Researcher: The target is bacterioferritin-associated ferredoxin from Pseudomonadaceae: MYVCLCTGVTDGQIRDAIYDGCCSYREVRQATGVASQCGKCACLAKQVVRETLTELQSSQPAIPYPVEFNVA

The starting antibody Fv, numbered sequentially along its heavy (HC) and light (LC) chains, is: VH: QVQLQQSGAELVKPGASVKLSCTPSGFTITKSLMQWVKQRPEQGLEWIGRIYPGTGLIKYDPKFQGKATITADTSSNTAYLQLSSLTSEDTAVYYCASPGRYSYGMEYMSYWGQGTTVTVSS VL: DIEMTQSPSSLGVSVGEKVTMSCKSSQNLFDDDDEINYLAWYQQKPGQSPKLLIYWASRRASGVPDRFTGTGSGTDFTLTISSVKAEDLAVYYCQQSLDDVDTFGAGTKLELK

Co-folded model of the target and the binder:
């Protein structure tokens, strides 16, 4: 499903960026271009990032992450 | 074991172009990103730019716009830095760097190539 | 672009001394949404590639000894080495990654007195 129609970014693309190593909303934005055109997309994009990071932290706690995820 | 293998040293003439390569082992470049950094002799580090091969997004420092072209070839798992219209100011060591994969939260460059020396001789 | 200013440019020390070095940015590096200071420290020994020491201003990278401590927030950051060893003689660079264009400081060279 598209999170940002202006940039054509889907929730799957955001999740893939996080699975590939992005650990913050800013990194996801830099990797995907999400919300670079439209501020309204930022709210939904941040929600997807937060949900994905929280899910990843709870499902893979043994992976040696150097930082805790924080998407406040 | 993540390693970034860079191409060998280059001796080139002014006005020519050169294309440097960086091939990671231990991860697939479409699952990460690659950055390029310049260091002139006895000088500091200069960030050139970054590519996300999976999304195709590229960003350059404005001072390297038109000088540097960053590309990636996913079939060979290799990132490239092309430098055009070479001058003596382009004589430097060029590094590639990457966080690798599954190093979540290591958003900065954990892995660096050995560097490629480019010498532009008049 | 965000400018990064490091001081001093060089610093003479004896083994066992405590060392501090400064990195200042022209803009606030603390992102309110992420609650992260987007600043890293790198070490480069002569003839070697840079090595990541500190990310997010204060987190040590894997394998970095605990004598290396990053502190600071916003625009003012400090790298501290609590007891210098001979192997710590290097140039230290700070880097911001808040902006789309990353920027390095000019470096602080750590030398034996």
């Amino acid at each position: 499903m598209y999170v940002c129609l202006c940039t054509g970014v889907t929730d799957g693309q955001i999740r893939d960026a996080i699975y590939d190593g992005c650990c913050s909303y800013r990194e996801v934005r830099q990797a995907t271009g999400v919300a670079s055109q439209c501020g309204k997309c930022a709210c939904l994009a941040k929600q997807v990032v937060r949900e994905t990071l929280t899910e990843l932290q709870s499902s893979q706690p043994a992976i040696p992450y150097p930082v805790e995820f924080n998407v406040a | 074991q993540v390693q970034l293998q860079q191409s060998g040293a280059e001796l080139v003439k002014p006005g020519a172009s050169v294309k440097l390569s960086c091939t990671p082992s231990g991860f697939t470049i479409t699952k990460s990103l690659m950055q390029w950094v310049k260091q002139r002799p006895e000088q500091g580090l200069e960030w050139i730019g970054r590519i996300y091969p999976g999304t195709g997004l590229i960003k350059y420092d404005p001072k390297f716009q038109g000088k540097a072209t960053i590309t990636a070839d996913t079939s060979s798992n290799t990132a490239y830095l092309q430098l055009s219209s070479l001058t003596s100011e382009d004589t430097a060591v060029y590094y590639c760097a990457s966080p690798g994969r599954y190093s979540y939260g290591m958003e900065y460059m954990s892995y660096w190539g050995q560097g490629t020396t480019v010498t532009v001789s008049s | 672009d965000i400018e990064m200013t490091q001081s001093p440019s060089s610093l003479g020390v004896s083994v066992g001394e405590k060392v501090t070095m400064s990195c200042k940015s022209s803009q606030n590096l603390f992102d309110d949404d992420d609650e992260i200071n987007y600043l890293a420290w790198y070490q480069q020994k002569p003839g070697q590639s840079p090595k990541l020491l500190i990310y997010w201003a204060s987190r040590r990278a894997s394998g970095v000894p605990d004598r290396f401590t990053g502190t600071g927030s916003g625009t003012d950051f400090t790298l501290t080495i609590s007891s210098v060893k001979a192997e710590d003689l290097a140039v230290y660079y700070c880097q911001q990654s808040l902006d789309d264009v990353d920027t390095f400081g000019a470096g602080t060279k750590l030398e034996l007195k």

Modeller: All structures and binding outcomes here are computed predictions, not measurements.

Researcher: Does HC Y104->L / LC Y38->D / LC W56->V bind less or more avidly than the starting design?

Modeller: The start has no reliable pose, so the old residues' contacts are unknown. The mutant is predicted to bind less avidly. It cannot be placed reliably either, so no contact explains the decline. The start remains the parent sequence.

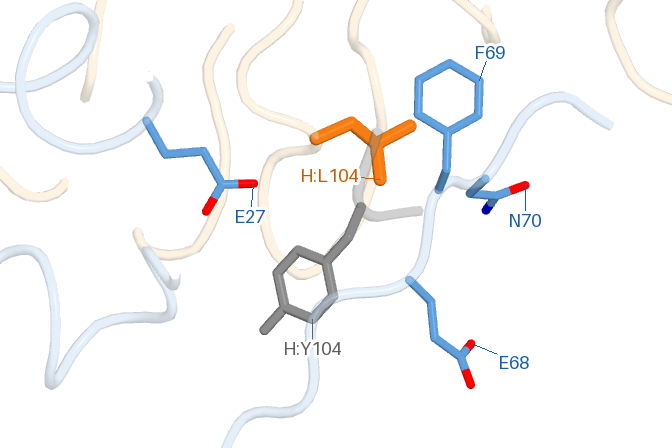
HC Y104->L near target E27, E68, F69 and N70, with the old binder laid onto the new pose, the old side chain gray, the new orange and the target blue. The close-ups each come from a single predicted structure, whose polar contacts are dashed; the text follows the consensus of the predictions, so the two can differ.

Researcher: Characterise the binding outcome of HC Y52->F / LC R59->L / LC D100->G.

Modeller: Again the old residues have no assignable partners. Predicted binding is impaired. Removing a hydroxyl and two charges leaves the pose unsettled, and the edits are dropped.

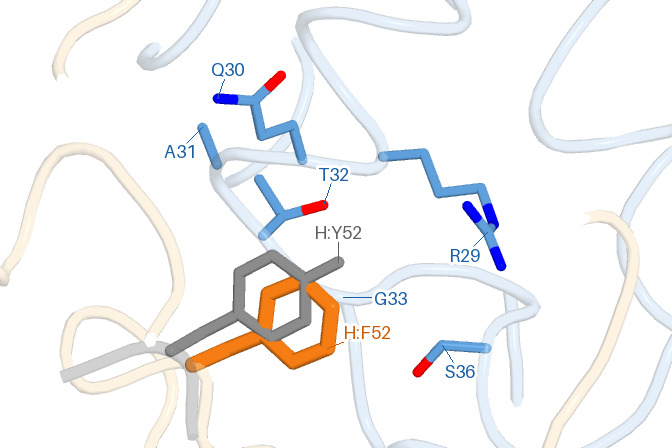
HC Y52->F near target R29 to G33 and S36, with the old binder laid onto the new pose.

Researcher: Were the binder to carry HC G54->R / HC M106->F / HC E107->G, how would it fare?

Modeller: Against the parent sequence, whose contacts are uncertain, likely better, and a pose emerges. HC R54 in CDR-H2 forms salt bridges with target D16 and D20. In CDR-H3, HC F106 rests against target D20, G21, C22 and A31, and its backbone hydrogen-bonds to E27, which HC G107 grazes. Adding a positive charge and removing a negative one plausibly suits this acidic surface, though no edit is isolated. All three carry forward.

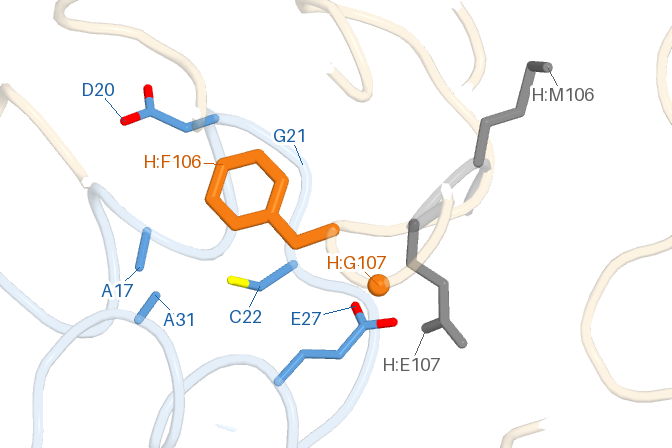
HC M106->F / HC E107->G near target A17, D20, G21, C22, E27 and A31, with the old binder laid onto the new pose.

Researcher: Is it correct that HC S32->N / LC D34->N / LC Y38->S outperforms the parent sequence?

Modeller: HC S32 has no stable partner. In CDR-L1, LC D34 touches target S24 and hydrogen-bonds to the backbone of Y25 and R26, while LC Y38 hydrogen-bonds to S24 and lies against R26. No, the mutant is predicted to underperform badly, with no dependable pose. Disturbing that CDR-L1 grip is the likely cause.

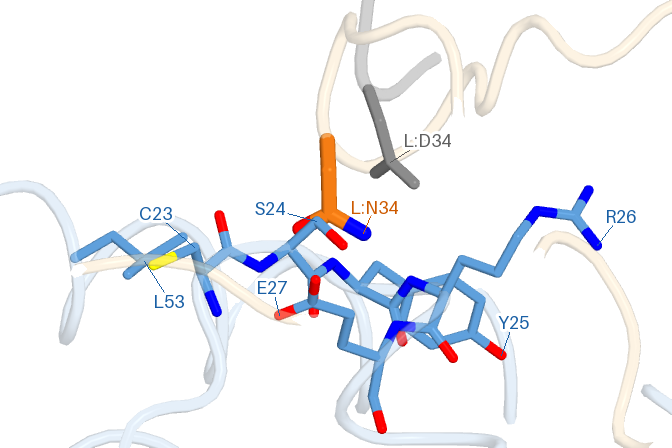
LC D34->N near target C23 to E27 and L53, with the mutant laid onto the earlier pose.

Researcher: Where does HC Y102->N stand relative to the parent sequence?

Modeller: This CDR-H3 tyrosine makes no lasting contact. The mutant is predicted to be about level. Asparagine finds no partner either, although HC R101 gains packing and a hydrogen bond to target D20's backbone. The parent sequence stays.

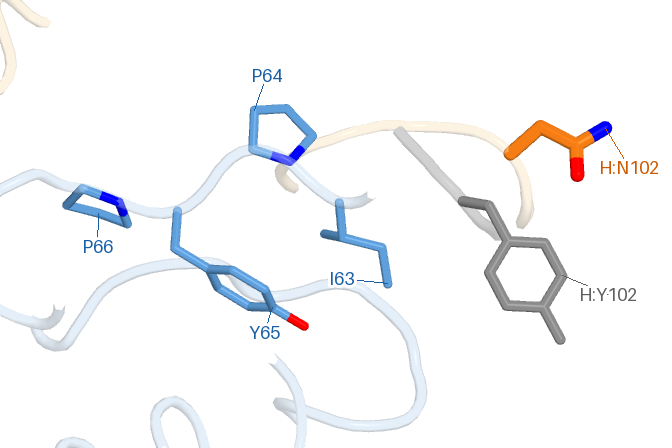
HC Y102->N near target I63 to P66.

Researcher: Does HC G100->R / HC Y102->N / HC S103->G bind less or more avidly?

Modeller: Of these, only HC G100 reaches the target, brushing D20. More avidly, by prediction, so all three are kept. HC R100 has no steady partner, HC N102 grazes target I63 and P64, and HC G103 grazes C23 and P64. Those contacts explain little. HC K31 and HC F106 gain packing on target D20 and E27 respectively, so the loop may settle better.

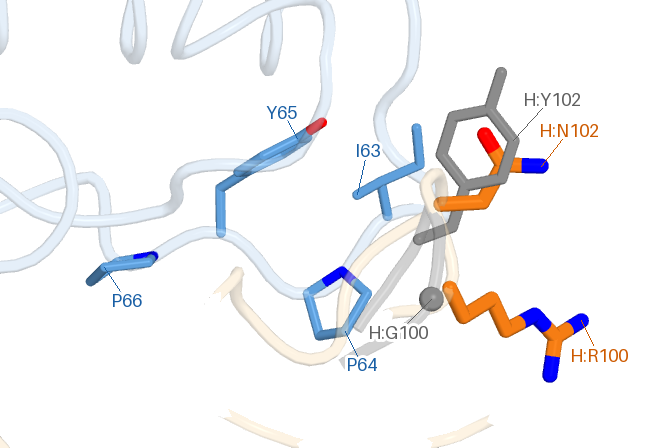
HC Y102->N / HC G100->R near target I63 to P66.

Researcher: Characterise the outcome of HC L57->M / HC G103->M / LC R59->P.

Modeller: HC L57 sits against target T32, HC G103 skims C23 and P64, and LC R59 has no partner. Modelled binding is impaired. HC M57 touches target A31 instead, and the other two hold nothing. The lost T32 contact, or reduced loop flexibility from removing glycine and adding proline, could be responsible.

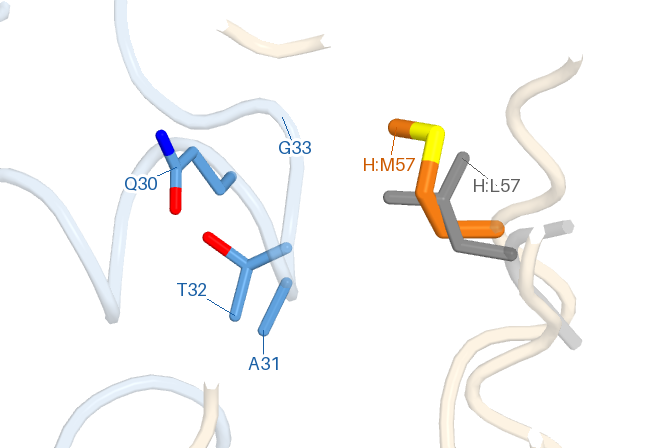
HC L57->M near target Q30 to G33.

Researcher: How would HC L57->I fare, replacing just that leucine on target T32?

Modeller: Likely on par. Isoleucine, similar in size and hydrophobicity, preserves the T32 contact, while LC S97 loses its backbone hydrogen bond to target Q30. The parent sequence stays.

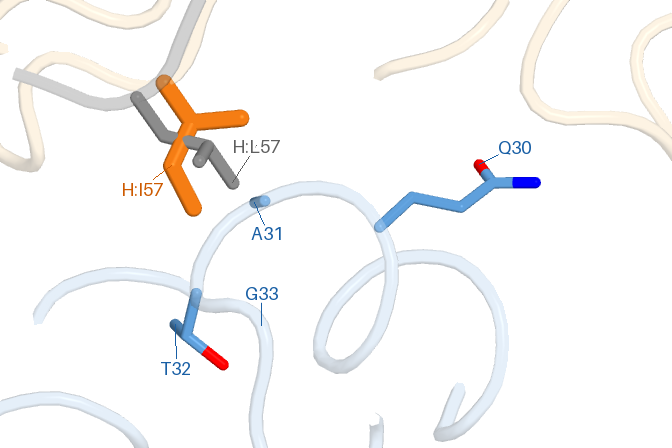
HC L57->I near target Q30 to G33.

Researcher: Does LC Y38->R outperform the parent sequence?

Modeller: The tyrosine hydrogen-bonds to target S24 and leans on R26. No, the mutant is predicted to do far worse. Arginine keeps both contacts but puts a positive charge beside R26, and repulsion is the likely problem. The pose shifts: despite new light-chain contacts with target Y25 and R29, HC Y52 and HC F106 lose packing around target D20.

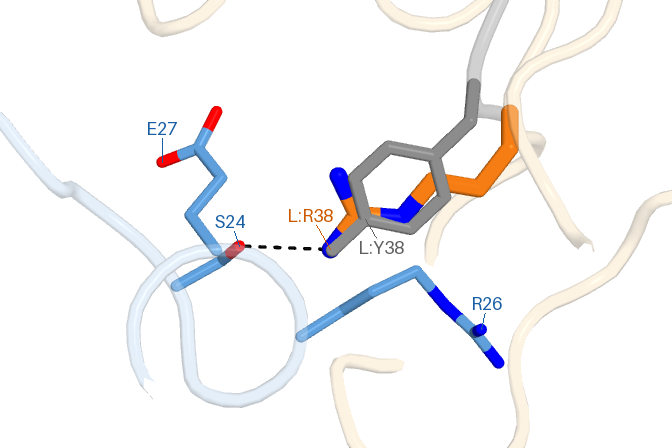
LC Y38->R near target S24, R26 and E27.

Researcher: Where does HC N102->S / HC G103->Y / LC Y38->F stand?

Modeller: Both heavy-chain residues lightly touch the target around P64, and LC Y38 holds S24 and R26. The prediction puts the mutant behind. In a shifted pose, HC S102 meets target Y65 and HC Y103 brushes Q60. LC F38 lies against S24 and R26 but lacks the hydrogen-bonding hydroxyl, which may contribute.

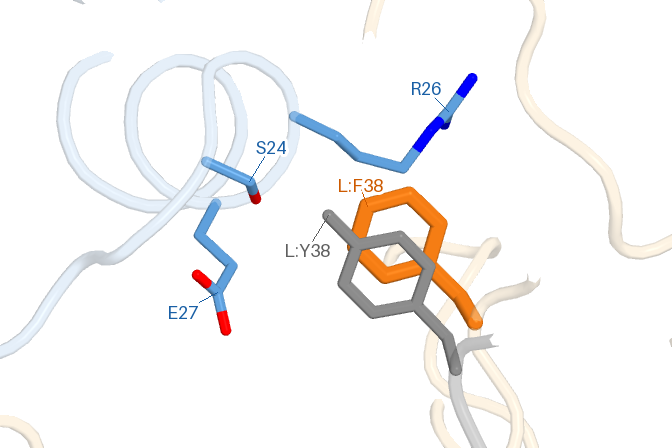
LC Y38->F near target S24, R26 and E27.

Researcher: Does HC G105->R / HC F106->S / LC D31->L bind less or more avidly?

Modeller: HC G105 skims target G21, C23 and E27, HC F106 nestles among D20, G21, C22, E27 and A31, and LC D31 forms a salt bridge with R26. Far less avidly, the prediction says, and the pose becomes unreliable. Losing the ring, losing the charge pair and crowding a glycine site could each contribute.

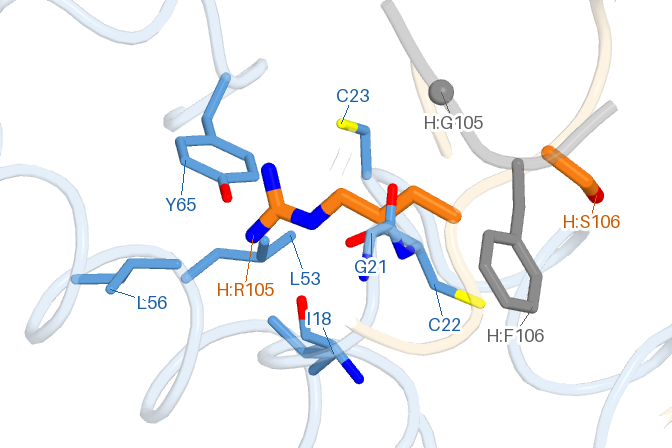
HC F106->S / HC G105->R near target I18, G21 to C23, L53, L56 and Y65, with the mutant laid onto the earlier pose.

Researcher: Characterise the outcome of HC G103->P / HC G107->T / LC Y38->F.

Modeller: HC G103 grazes target C23 and P64, HC G107 grazes E27, and LC Y38 engages S24 and R26. Predicted binding is severely impaired. HC P103 only brushes the target, HC T107 has no stable contact, and LC F38 retains only R26. The pose moves, and HC Y52 releases target D20, although HC K31 gains a salt bridge there. A more constrained CDR-H3 may compound the missing hydroxyl.

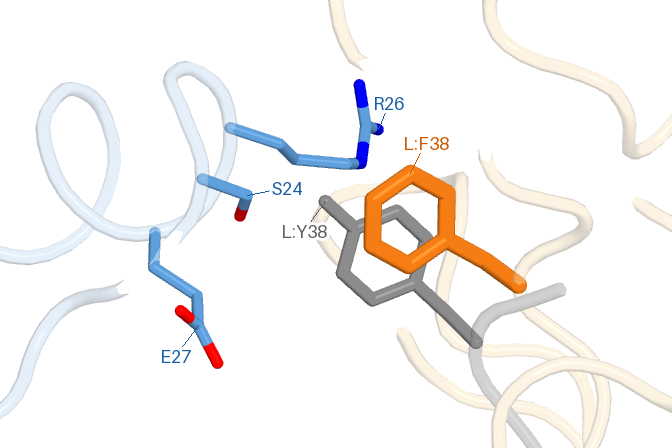
LC Y38->F near target S24, R26 and E27.

Researcher: Were the binder to carry HC R101->H / LC L98->D / LC D100->Q, how would it fare?

Modeller: HC R101 lies against target D20. In CDR-L3, LC L98 rests on target R26, its backbone hydrogen-bonding to R26 and Q30, and LC D100 skims R29 and Q30. Likely on par, so nothing is kept. LC D98 retains only the Q30 bond, and the other two make glancing contacts. Gains elsewhere, including a salt bridge from LC D31 to target R29, may offset the losses.

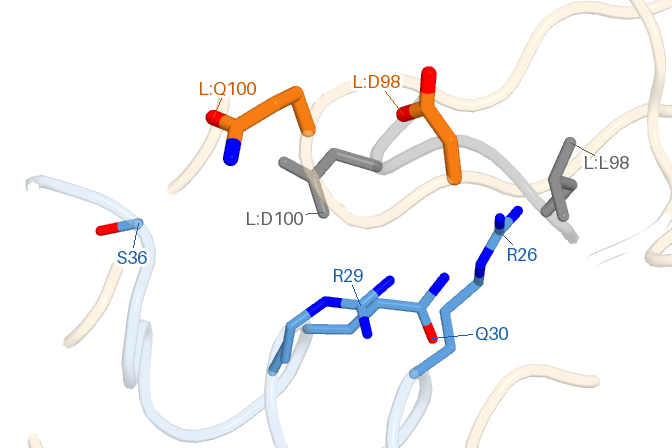
LC L98->D / LC D100->Q near target R26, R29, Q30 and S36.

Researcher: Is it correct that HC R54->G / HC G103->S / HC F106->M outperforms the parent sequence?

Modeller: HC R54 pairs with target D16 and D20, HC G103 brushes C23 and P64, and HC F106 covers the patch around C22. No, it is predicted to underperform by a wide margin. The pose shifts, HC G54 makes no salt bridges, HC S103 grazes target F69, and HC M106 only skims G21, C23 and E27. This suggests that the arginine, the phenylalanine or both anchor the interface.

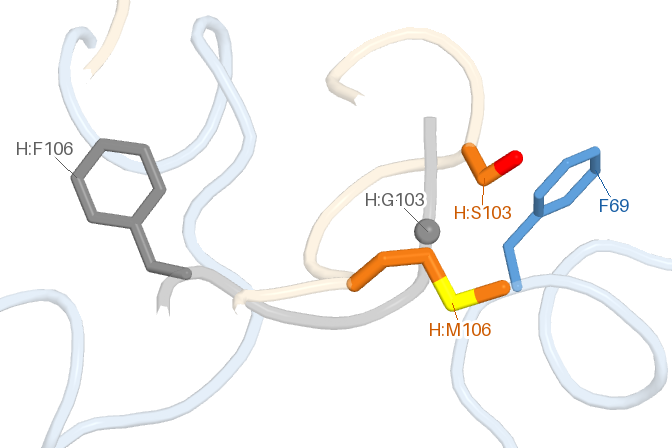
HC F106->M / HC G103->S with target F69, the old binder laid onto the new pose.

Researcher: Where does HC K31->Y stand?

Modeller: This CDR-H1 lysine rests against target D20. The mutant is computed to be about level and is not kept. Tyrosine scarcely reaches D20, suggesting that the lysine's contact adds little.

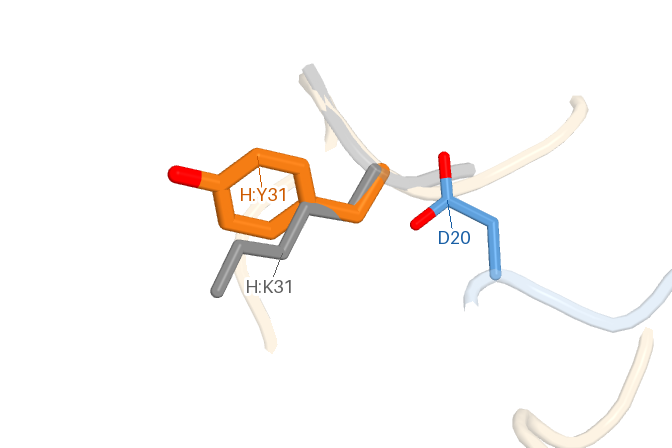
HC K31->Y near target D20.

Researcher: Does HC T55->S / HC N102->Y / LC Y38->F bind less or more avidly?

Modeller: HC T55 grazes target A31, HC N102 grazes I63 and P64, and LC Y38 holds S24 and R26. Less avidly, as modelled. HC S55 hydrogen-bonds to the A31 backbone and HC Y102 meets I63, but LC F38 loses the S24 bond and HC Y52 loses target D20. Each mutant carrying LC F38 falls behind, which implicates the hydroxyl without isolating it.

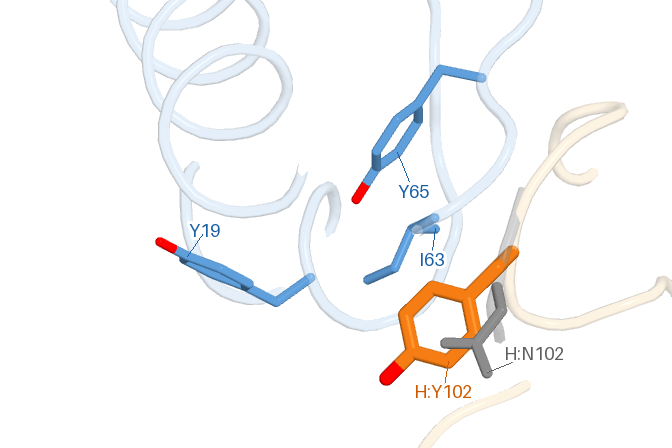
HC N102->Y near target Y19, I63 and Y65.

Researcher: Characterise the outcome of HC T55->N.

Modeller: This CDR-H2 threonine only just reaches target A31. Predicted binding improves, and the edit is kept. Asparagine hydrogen-bonds to the A31 backbone, and LC W56 gains contact with target Y65. The new bond probably helps. Serine makes it too, but its accompanying edits may mask any benefit.

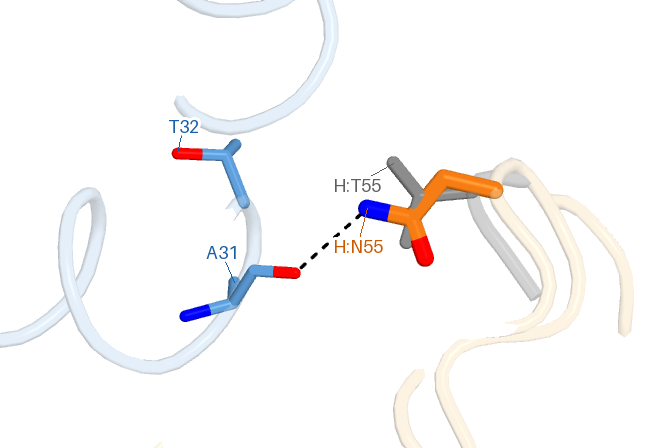
HC T55->N near target A31 and T32.

Researcher: How would HC L33->F / HC L57->I / HC G107->A fare?

Modeller: HC L33 in CDR-H1 has no steady partner, HC L57 touches target T32, and the HC G107 backbone hydrogen-bonds to E27. Likely better, and all three carry forward. HC F33 fits against target D20, C22 and A31, HC I57 keeps T32, and HC A107 grazes E27. The pose shifts: HC F106 gives up packing on target D20 and G21, HC R101 gains a salt bridge to D20, and both HC R101 and HC N102 hydrogen-bond to target Y19's backbone. Since HC L57->I alone is neutral, the new ring is a plausible contributor, but its effect cannot be separated from the alanine's.

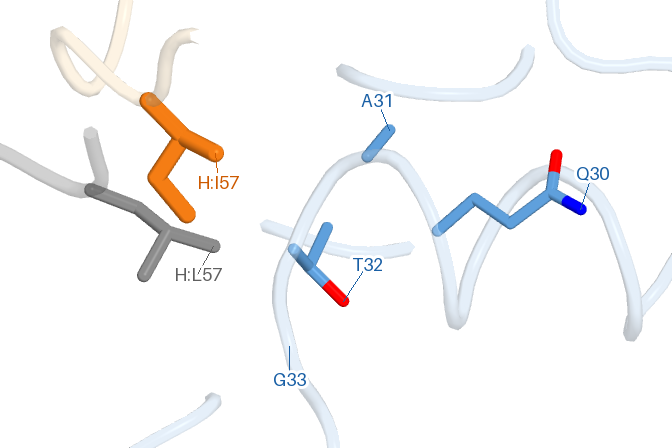
HC L57->I near target Q30 to G33.

Researcher: Which design is best overall?

Modeller: That mutant, which has a confident modelled interface and is predicted to bind far better than the start. It carries HC L33->F / G54->R / T55->N / L57->I / G100->R / Y102->N / S103->G / M106->F / E107->A, with the light chain unchanged: VH: QVQLQQSGAELVKPGASVKLSCTPSGFTITKSFMQWVKQRPEQGLEWIGRIYPRNGIIKYDPKFQGKATITADTSSNTAYLQLSSLTSEDTAVYYCASPRRNGYGFAYMSYWGQGTTVTVSS VL: DIEMTQSPSSLGVSVGEKVTMSCKSSQNLFDDDDEINYLAWYQQKPGQSPKLLIYWASRRASGVPDRFTGTGSGTDFTLTISSVKAEDLAVYYCQQSLDDVDTFGAGTKLELK

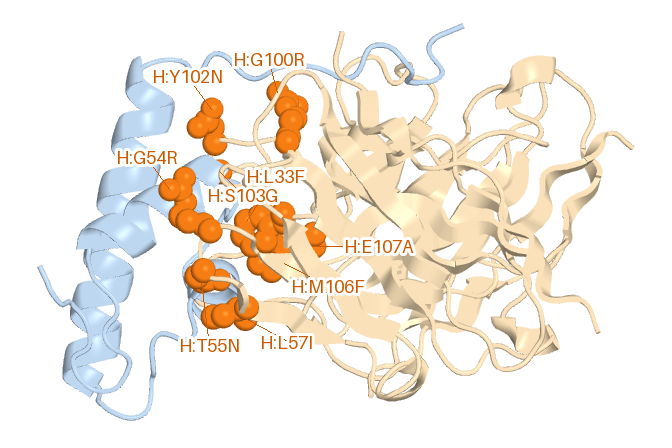
The final complex, with the target pale blue, the binder pale orange and side chains that differ from the start as orange spheres.

Researcher: What does this target want from a binder?

Modeller: The predictions favor complementary charges: arginine at HC 54 and HC 101 for the target's acidic D16 and D20 patch, and aspartate at LC 31 and LC 33 for target R26 and K46. They favor aromatic rings at HC 33, HC 52 and HC 106 over the surface around target D20, C22 and A31, and tyrosine at LC 38 for target S24 and R26. Asparagine at HC 55 suits target A31's backbone, and leucine or isoleucine at HC 57 suits T32.

In CDR-H3, they favor glycine at HC 103 and HC 105, whose backbones pair with target I18 and G21, and glycine or alanine at HC 107. They argue against replacing LC Y38, particularly with a positive charge beside target R26. On the less certain evidence of combined edits, they also disfavor stripping out HC R54, HC F106 or the CDR-L1 acids, and adding bulk at those small CDR-H3 positions.